# Substitutions in a nanobody against a bacterial HTH MerR-type domain-containing protein

Target sequence: MTQVIPEKLYYRIGEVESITDIPAYVLRYWESEFKLLHPKKNPAGQRLYRKRDVELVLRIKTLLYQERLTLEGAKKRLLAESRGTAQMDLGLKGAALEETLRRLRTRLRALRERLAHDRK

Starting nanobody: QVQLQESGGGLVQAGGSLRLSCAASGRAKFLGAMGWFRQAPGKEREFVATVDLFRGTTVYADFVKGRFTLSRDNAKNMVYLQMNSLKPEDTAVYYCGALPPPGDQTSVSTYDYWGQGTQVTVSS

Predicted structure:
């Protein structure tokens, strides 16, 4: 089975917005509300998301918008999952990660093609 | 961008009822709060009732206590204000406001999006 596209070490907030369909201002708000979501910042103050951060954003999106939990309910669920995940095999996260990377590549390609087309 | 459209205003006698509706379109799903404000002639716009869309908390201004009920339909991005036991002093233009997070759900100055307003007139 075709494999993994080489992973980026870091994603900028605009890329995360494109992957997750969550606006950057919401992503910044979630950073202030969800302790587990704390992307590094480079010396210029720009957020650098890792794969685990993007996966967490997608999980928060599901909890708030599909499961319709309150902010507090989502926080509690994530803490419980974090503790359970520390005991679980990372294999389950690997499958979700592969799907996330596939979506990212597809969306970035589409955006780049649109930008190139519109330059005329 | 978010567009807000109010409806349901009108003329009603004291003691009567009206139901205001606000439809949000555009990227409304990512708002942090929505609700109702009002402005009487010569006065500043004031908080009436709002809901925090992440926490589910509804807050009412003191003067509203017990008479108005805010509700919402998340699937339609709608908020409603049921106004009962209306008094002449409730006469104002009622505005739907929307707040991207973060912000103070009761503070007029933090709301970025506004509707055109709907007139509510309560006759004695």
């Amino acid at each position: 089975m075709t494999q993994v596209i080489p992973e980026k070490l870091y994603y900028r907030i605009g890329e995360v917005e494109s992957i997750t369909d969550i606006p950057a201002y919401v992503l910044r708000y979630w950073e202030s509300e969800f302790k587990l979501l704390h992307p590094k910042k480079n010396p210029a103050g720009q957020r650098l998301y890792r794969k685990r951060d993007v996966e967490l954003v997608l999980r928060i999106k599901t909890l708030l918008y599909q499961e319709r939990l309150t902010l507090e309910g989502a926080k509690k669920r994530l803490l419980a999952e974090s503790r359970g995940t520390a005991q679980m095999d990372l294999g389950l996260k690997g499958a979700a990660l592969e799907e996330t990377l596939r979506r990212l590549r597809t969306r970035l390609r589409a955006l780049r093609e649109r930008l190139a087309h519109d330059r005329k | 961008q978010v567009q807000l459209q109010e409806s349901g205003g009108g003329l009603v006698q004291a003691g009567g009822s009206l139901r205001l509706s606000c439809a949000a379109s555009g990227r409304a799903k990512f708002l942090g709060a929505m609700g109702w404000f009002r402005q009487a002639p010569g006065k500043e716009r004031e908080f009436v009732a709002t809901v925090d869309l992440f926490r589910g908390t509804t807050v009412y201004a003191d003067f509203v206590k017990g008479r108005f009920t805010l509700s919402r339909d998340n699937a339609k991005n709608m908020v409603y204000l049921q106004m009962n036991s209306l008094k002449p002093e409730d006469t104002a233009v009622y505005y739907c406001g929307a707040l991207p997070p973060p912000g103070d759900q009761t503070s007029v100055s933090t709301y970025d999006y506004w509707g055109q307003g709907t007139q509510v007139t309560v006759s004695s």

The site on this MerR-type protein spanned helices and loops. In the nanobody's first binding loop, CDR1, Arg27 reached target Glu17 and Asp21, while Phe30 covered a hydrophobic patch. CDR2's Phe54 lay against target Tyr29 and Leu64 and formed a backbone-to-backbone hydrogen bond with target Leu71, and binder Arg55 paired with target Glu33. CDR3's prolines at 100–102 rested on target Tyr25 and Tyr29.

All structures and effects on binding were computed predictions, not measurements. Every substitution was in the nanobody, and numbering is sequential along each chain rather than by an antibody scheme.

## Trial 1: Pro101→Leu

In the starting design, Pro101 lay against target Tyr25 and Tyr29. Leucine was predicted to hurt binding severely. The variant had no reliable pose, suggesting that hydrophobicity alone could not replace proline's compact ring.

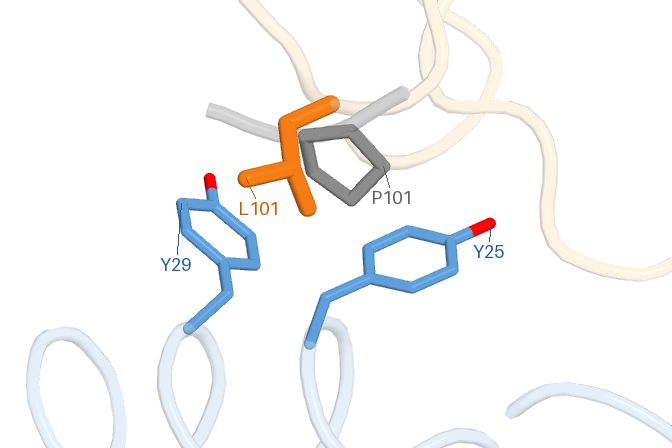
Pro101→Leu, with the old side chain gray, the new one orange, and target Tyr25 and Tyr29 blue. Throughout, dashed lines are the polar contacts of just the one model drawn; the description keeps to bonds found in a majority of the models.

## Trial 2: Phe30→Ser

Phe30 covered target Ile22, Pro23, Val26 and Tyr65. With serine, binding was expected to weaken sharply. The nanobody could not be placed confidently, perhaps because a small polar group left this patch uncovered.

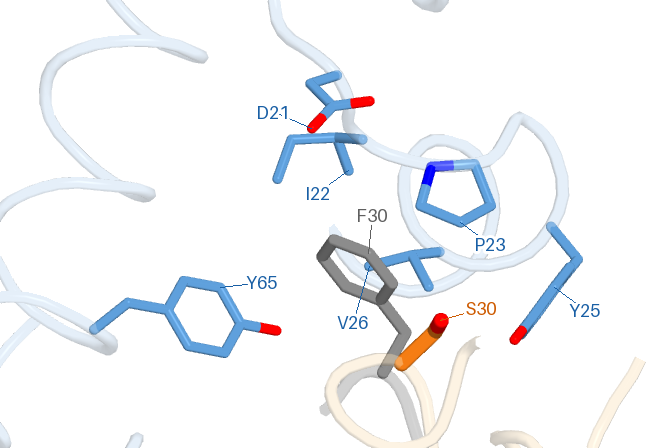
Phe30→Ser, overlaid on the earlier pose, near target Ile22, Pro23, Val26 and Tyr65.

## Trial 3: Arg27→Asn

Arg27 formed salt bridges with target Glu17 and Asp21 and leaned on Pro23. The asparagine variant was predicted to lose much of its affinity. Asn27 made no lasting contact, probably lacking both the reach and the charge to hold the carboxylates.

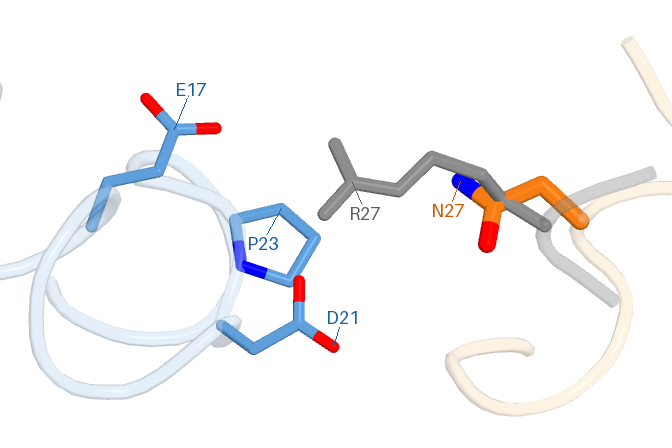
Arg27→Asn near target Glu17, Asp21 and Pro23.

## Trial 4: Pro101→Asp

Aspartate replaced the proline touching target Tyr25 and Tyr29. Modelled binding suffered badly, and no dependable pose emerged. A carboxylate is costly to bury against aromatic rings, and losing proline's backbone restraint may have added to the penalty.

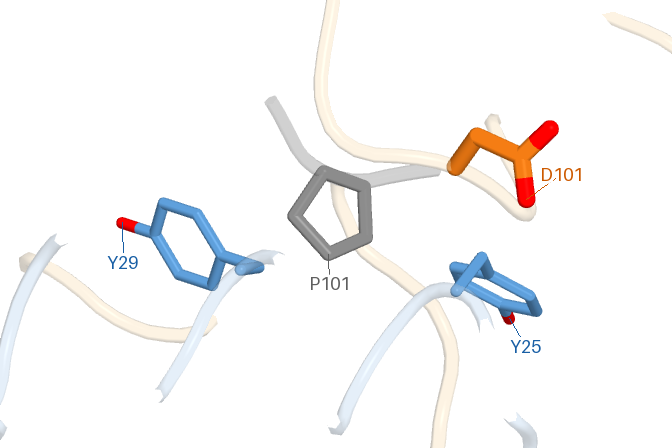
Pro101→Asp beside target Tyr25 and Tyr29.

## Trial 5: Lys29→Gly

Lys29 in CDR1 only grazed target Tyr65. With glycine, binding was expected to weaken greatly, and the pose became uncertain. So light a contact hardly explains the loss, though glycine may have loosened the loop carrying Arg27 and Phe30.

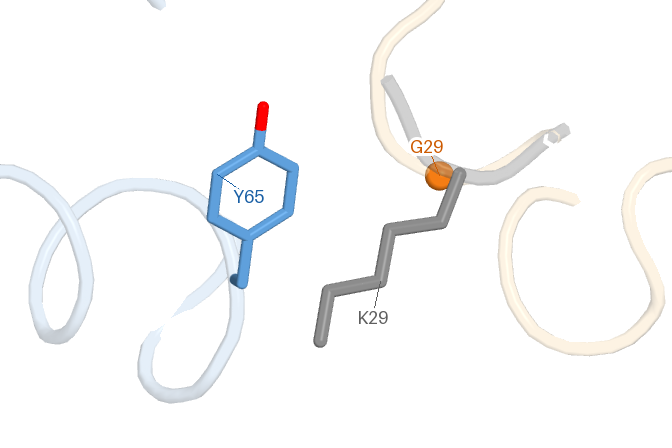
Lys29→Gly beside target Tyr65.

## Trial 6: Arg27→Tyr

Tyrosine replaced the arginine bridging target Glu17 and Asp21. Predicted affinity fell steeply, with no convincing pose. Tyrosine offers bulk and a hydroxyl, but these apparently could not stand in for a positive charge.

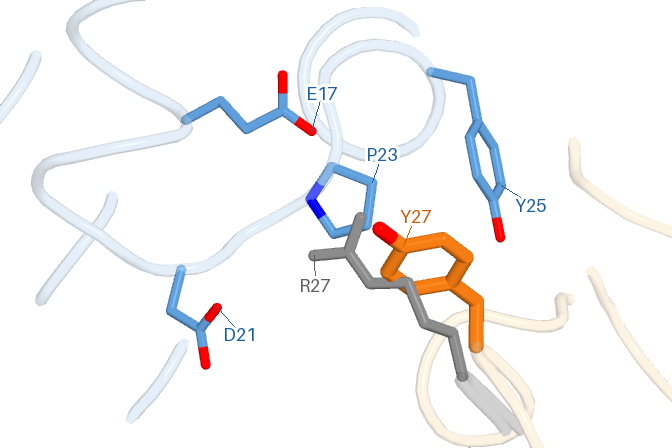
Arg27→Tyr near target Glu17, Asp21, Pro23 and Tyr25.

## Trial 7: Tyr111→Ile

Tyr111 in CDR3 had no persistent contact with the target. Isoleucine was predicted to help binding, and this variant replaced the starting design as the current lead. Ile111 made no stable contact either, so the contacts do not explain the gain. An indirect effect on loop shape is one possibility.

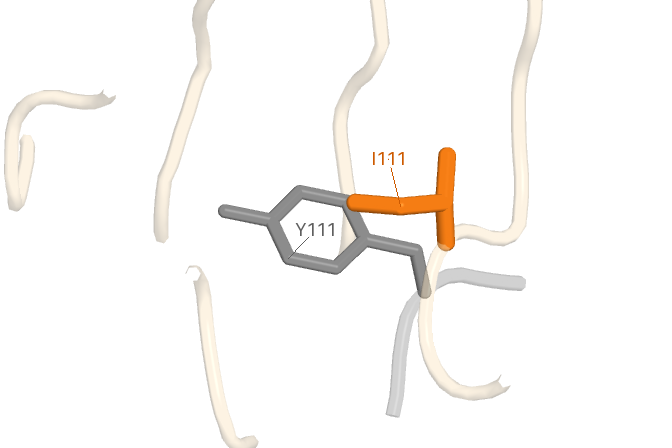
Tyr111→Ile, with no target residue near enough to be drawn.

## Trial 8: Pro101→His

In the current lead, Pro101 still met target Tyr25 and Tyr29. With histidine, binding was expected to weaken markedly, and no reliable pose was found. Histidine has a ring, but unlike proline's it does not close onto the backbone, which may be what mattered.

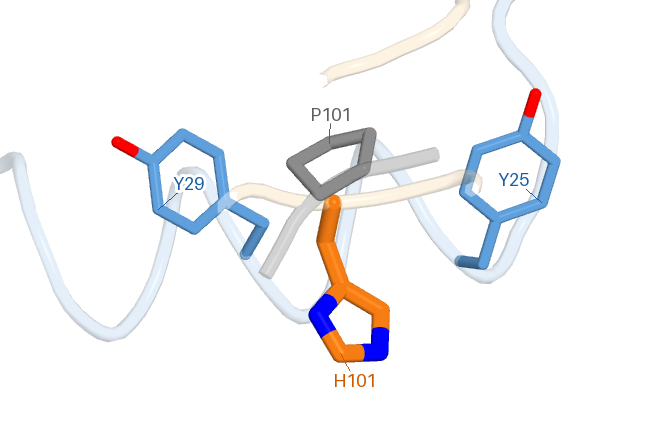
Pro101→His beside target Tyr25 and Tyr29.

## Trial 9: Arg27→Tyr, with Ile111 present

Arg27 in the current lead formed a salt bridge with target Asp21 alone. The tyrosine variant was again predicted to lose substantial affinity and could not be placed confidently. The need for arginine seemed to hold in both backgrounds.

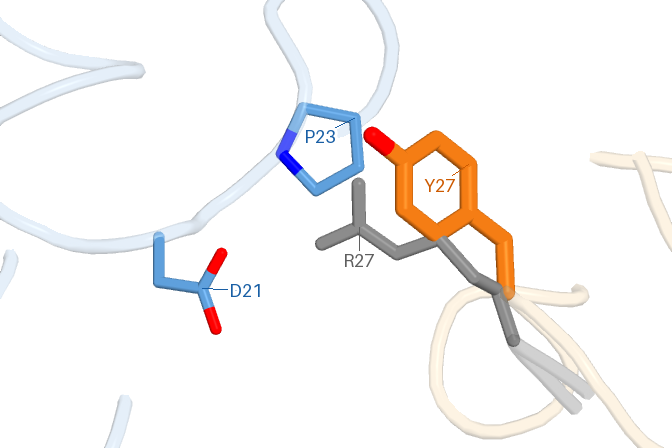
Arg27→Tyr near target Asp21 and Pro23.

## Trial 10: Phe30→Leu

Leucine replaced the ring resting on target Ile22, Pro23, Val26 and Tyr65. The substitution was computed to hurt binding badly and left the pose unresolved. Leucine is hydrophobic but smaller and branched, so the patch probably needed phenylalanine's size or flatness too.

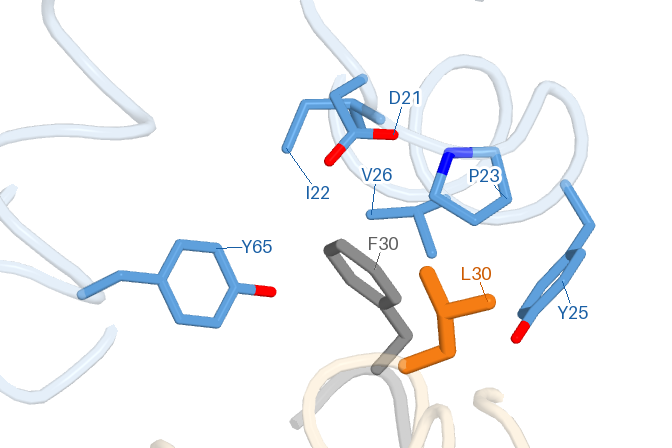
Phe30→Leu, overlaid on the earlier pose, near target Ile22, Pro23, Val26 and Tyr65.

## Trial 11: Pro102→Glu

Pro102 lay against target Tyr29. With glutamate, binding was expected to weaken greatly. Glu102 kept that contact and added a hydrogen bond to target Ser32, but binder Arg27 lost its salt bridge with target Asp21. The local gain may have been outweighed by this loss in another loop.

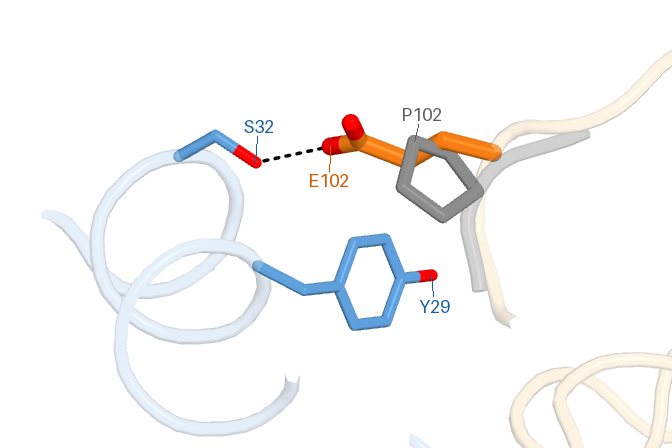
Pro102→Glu beside target Tyr29 and Ser32.

## Trial 12: Phe30→Val

Valine took the place of Phe30 over target Ile22, Pro23, Val26 and Tyr65. The variant showed a large predicted loss of affinity and no trustworthy pose. Valine was probably too short to span the patch.

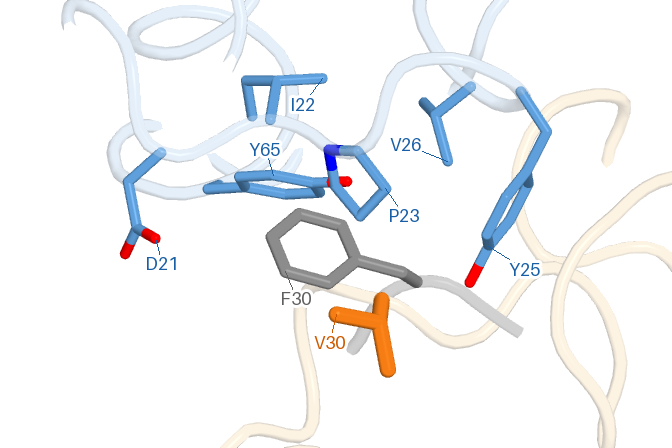
Phe30→Val near target Ile22, Pro23, Val26 and Tyr65.

## Trial 13: Arg27→Ala

Alanine replaced the arginine paired with target Asp21. This was predicted to hurt binding severely. Ala27 had no lasting hold on the target, consistent with this position needing a long, positively charged side chain.

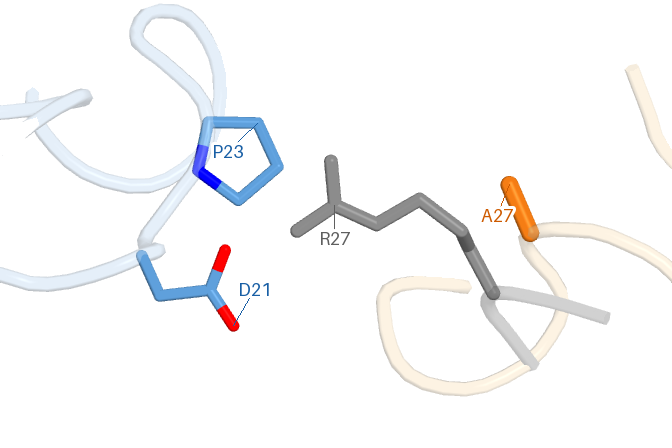
Arg27→Ala near target Asp21 and Pro23.

## Trial 14: Phe30→Met

Methionine was tried where Phe30 met target Ile22, Pro23, Val26 and Tyr65. Binding was expected to weaken sharply, and the nanobody's placement was uncertain. A flexible hydrophobic chain apparently could not reproduce a broad, rigid aromatic face.

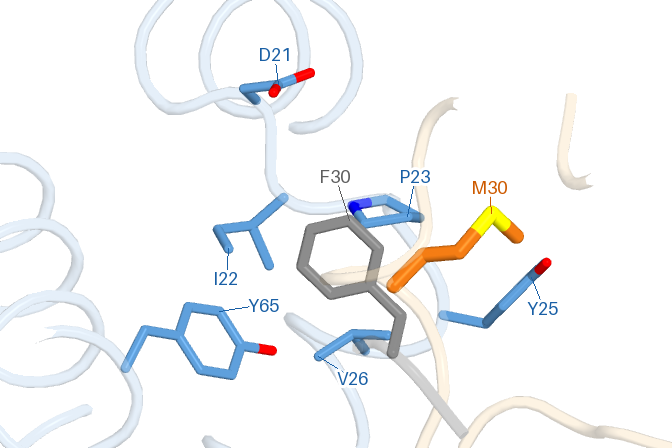
Phe30→Met near target Ile22, Pro23, Val26 and Tyr65.

## Trial 15: Lys29→Tyr

In the current lead, Lys29 rested against target Tyr65. The tyrosine variant was predicted to have far lower affinity and gave no dependable pose. Together with the glycine result, this suggested that lysine's slender shape or charge mattered, either at the interface or within CDR1.

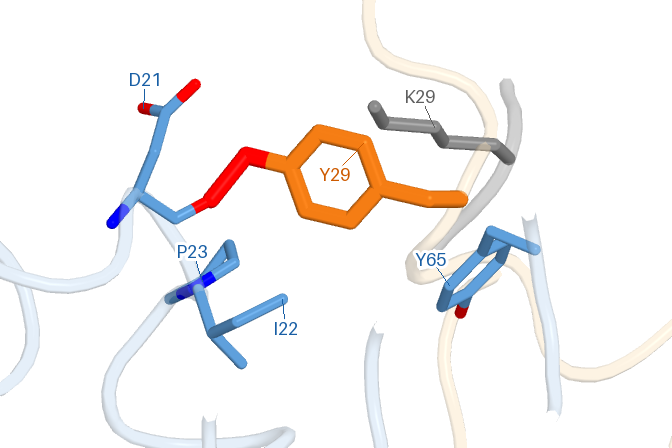
Lys29→Tyr near target Asp21, Ile22, Pro23 and Tyr65.

## Trial 16: Pro100→Arg

Pro100 touched target Tyr25. Arginine was predicted to help binding, and the variant, which also carried Ile111, became the current lead. Arg100 lay against the same tyrosine, so no new partner accounted for the gain. Arginine can stack on aromatic rings or form cation–π interactions with them, a plausible but unconfirmed explanation.

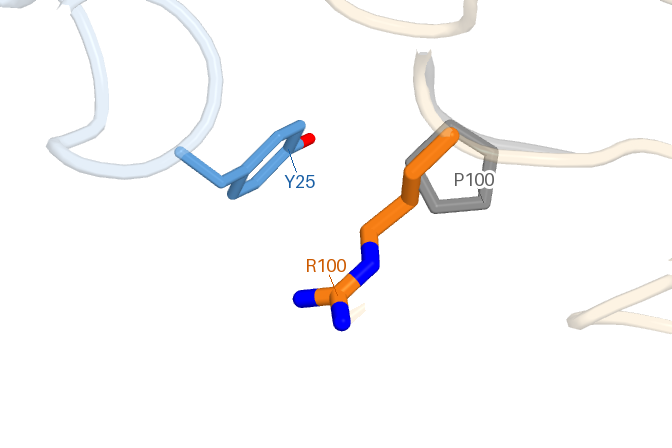
Pro100→Arg beside target Tyr25.

## Trial 17: Pro101→Ala

Now next to Arg100, Pro101 still contacted target Tyr25 and Tyr29. With alanine, binding was expected to weaken greatly. Ala101 merely brushed Tyr25, and binder Lys29 lost its packing against target Tyr65. Binder Arg55 was no longer near the like-charged target Lys75, but any relief was evidently insufficient. These changes in other loops suggested that the nanobody had shifted.

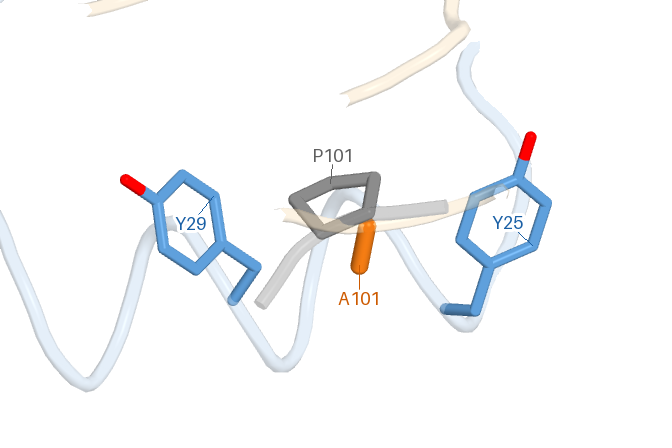
Pro101→Ala beside target Tyr25 and Tyr29.

## Trial 18: Pro101→Asn

Asparagine replaced the same proline against target Tyr25 and Tyr29. The variant was predicted to lose much of the current lead's affinity. Asn101 only skimmed the tyrosines, and binder Phe54 lost its packing against target Leu64 and Leu71. Again, proline seemed to help seat more than its own loop.

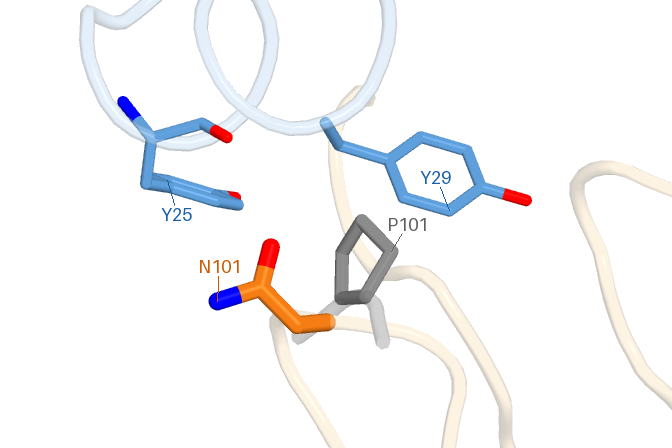
Pro101→Asn beside target Tyr25 and Tyr29.

## The resulting design

The best design carried Tyr111→Ile and Pro100→Arg. It was predicted to bind better than the starting nanobody, and its interface was modelled with moderate confidence.

Final sequence: QVQLQESGGGLVQAGGSLRLSCAASGRAKFLGAMGWFRQAPGKEREFVATVDLFRGTTVYADFVKGRFTLSRDNAKNMVYLQMNSLKPEDTAVYYCGALRPPGDQTSVSTIDYWGQGTQVTVSS

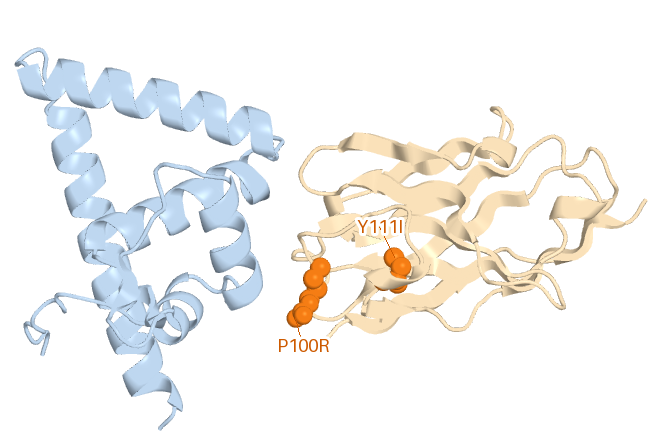
The whole complex, with the target pale blue, the nanobody pale orange, and the Pro100→Arg and Tyr111→Ile side chains as orange spheres.

## What this target wants from a binder

In CDR1, the predictions favored arginine at 27 for target Glu17 and Asp21, lysine at 29 against target Tyr65, and phenylalanine at 30 across the hydrophobic patch. In CDR3, they favored arginine at 100 and prolines at 101 and 102 over the target's Tyr25–Tyr29 surface, with isoleucine at 111 outside the contacts.

CDR2 was never varied, so its preferences remain untested. In the final model, Phe54 supplied hydrophobic packing and a backbone hydrogen bond, while Arg55 formed salt bridges with target Glu33 and Glu72 despite nearby target Lys75.

The predictions argued against neutral replacements at binder position 27, glycine or tyrosine at 29, nonaromatic side chains at 30, every tested departure from proline at 101, and glutamate at 102.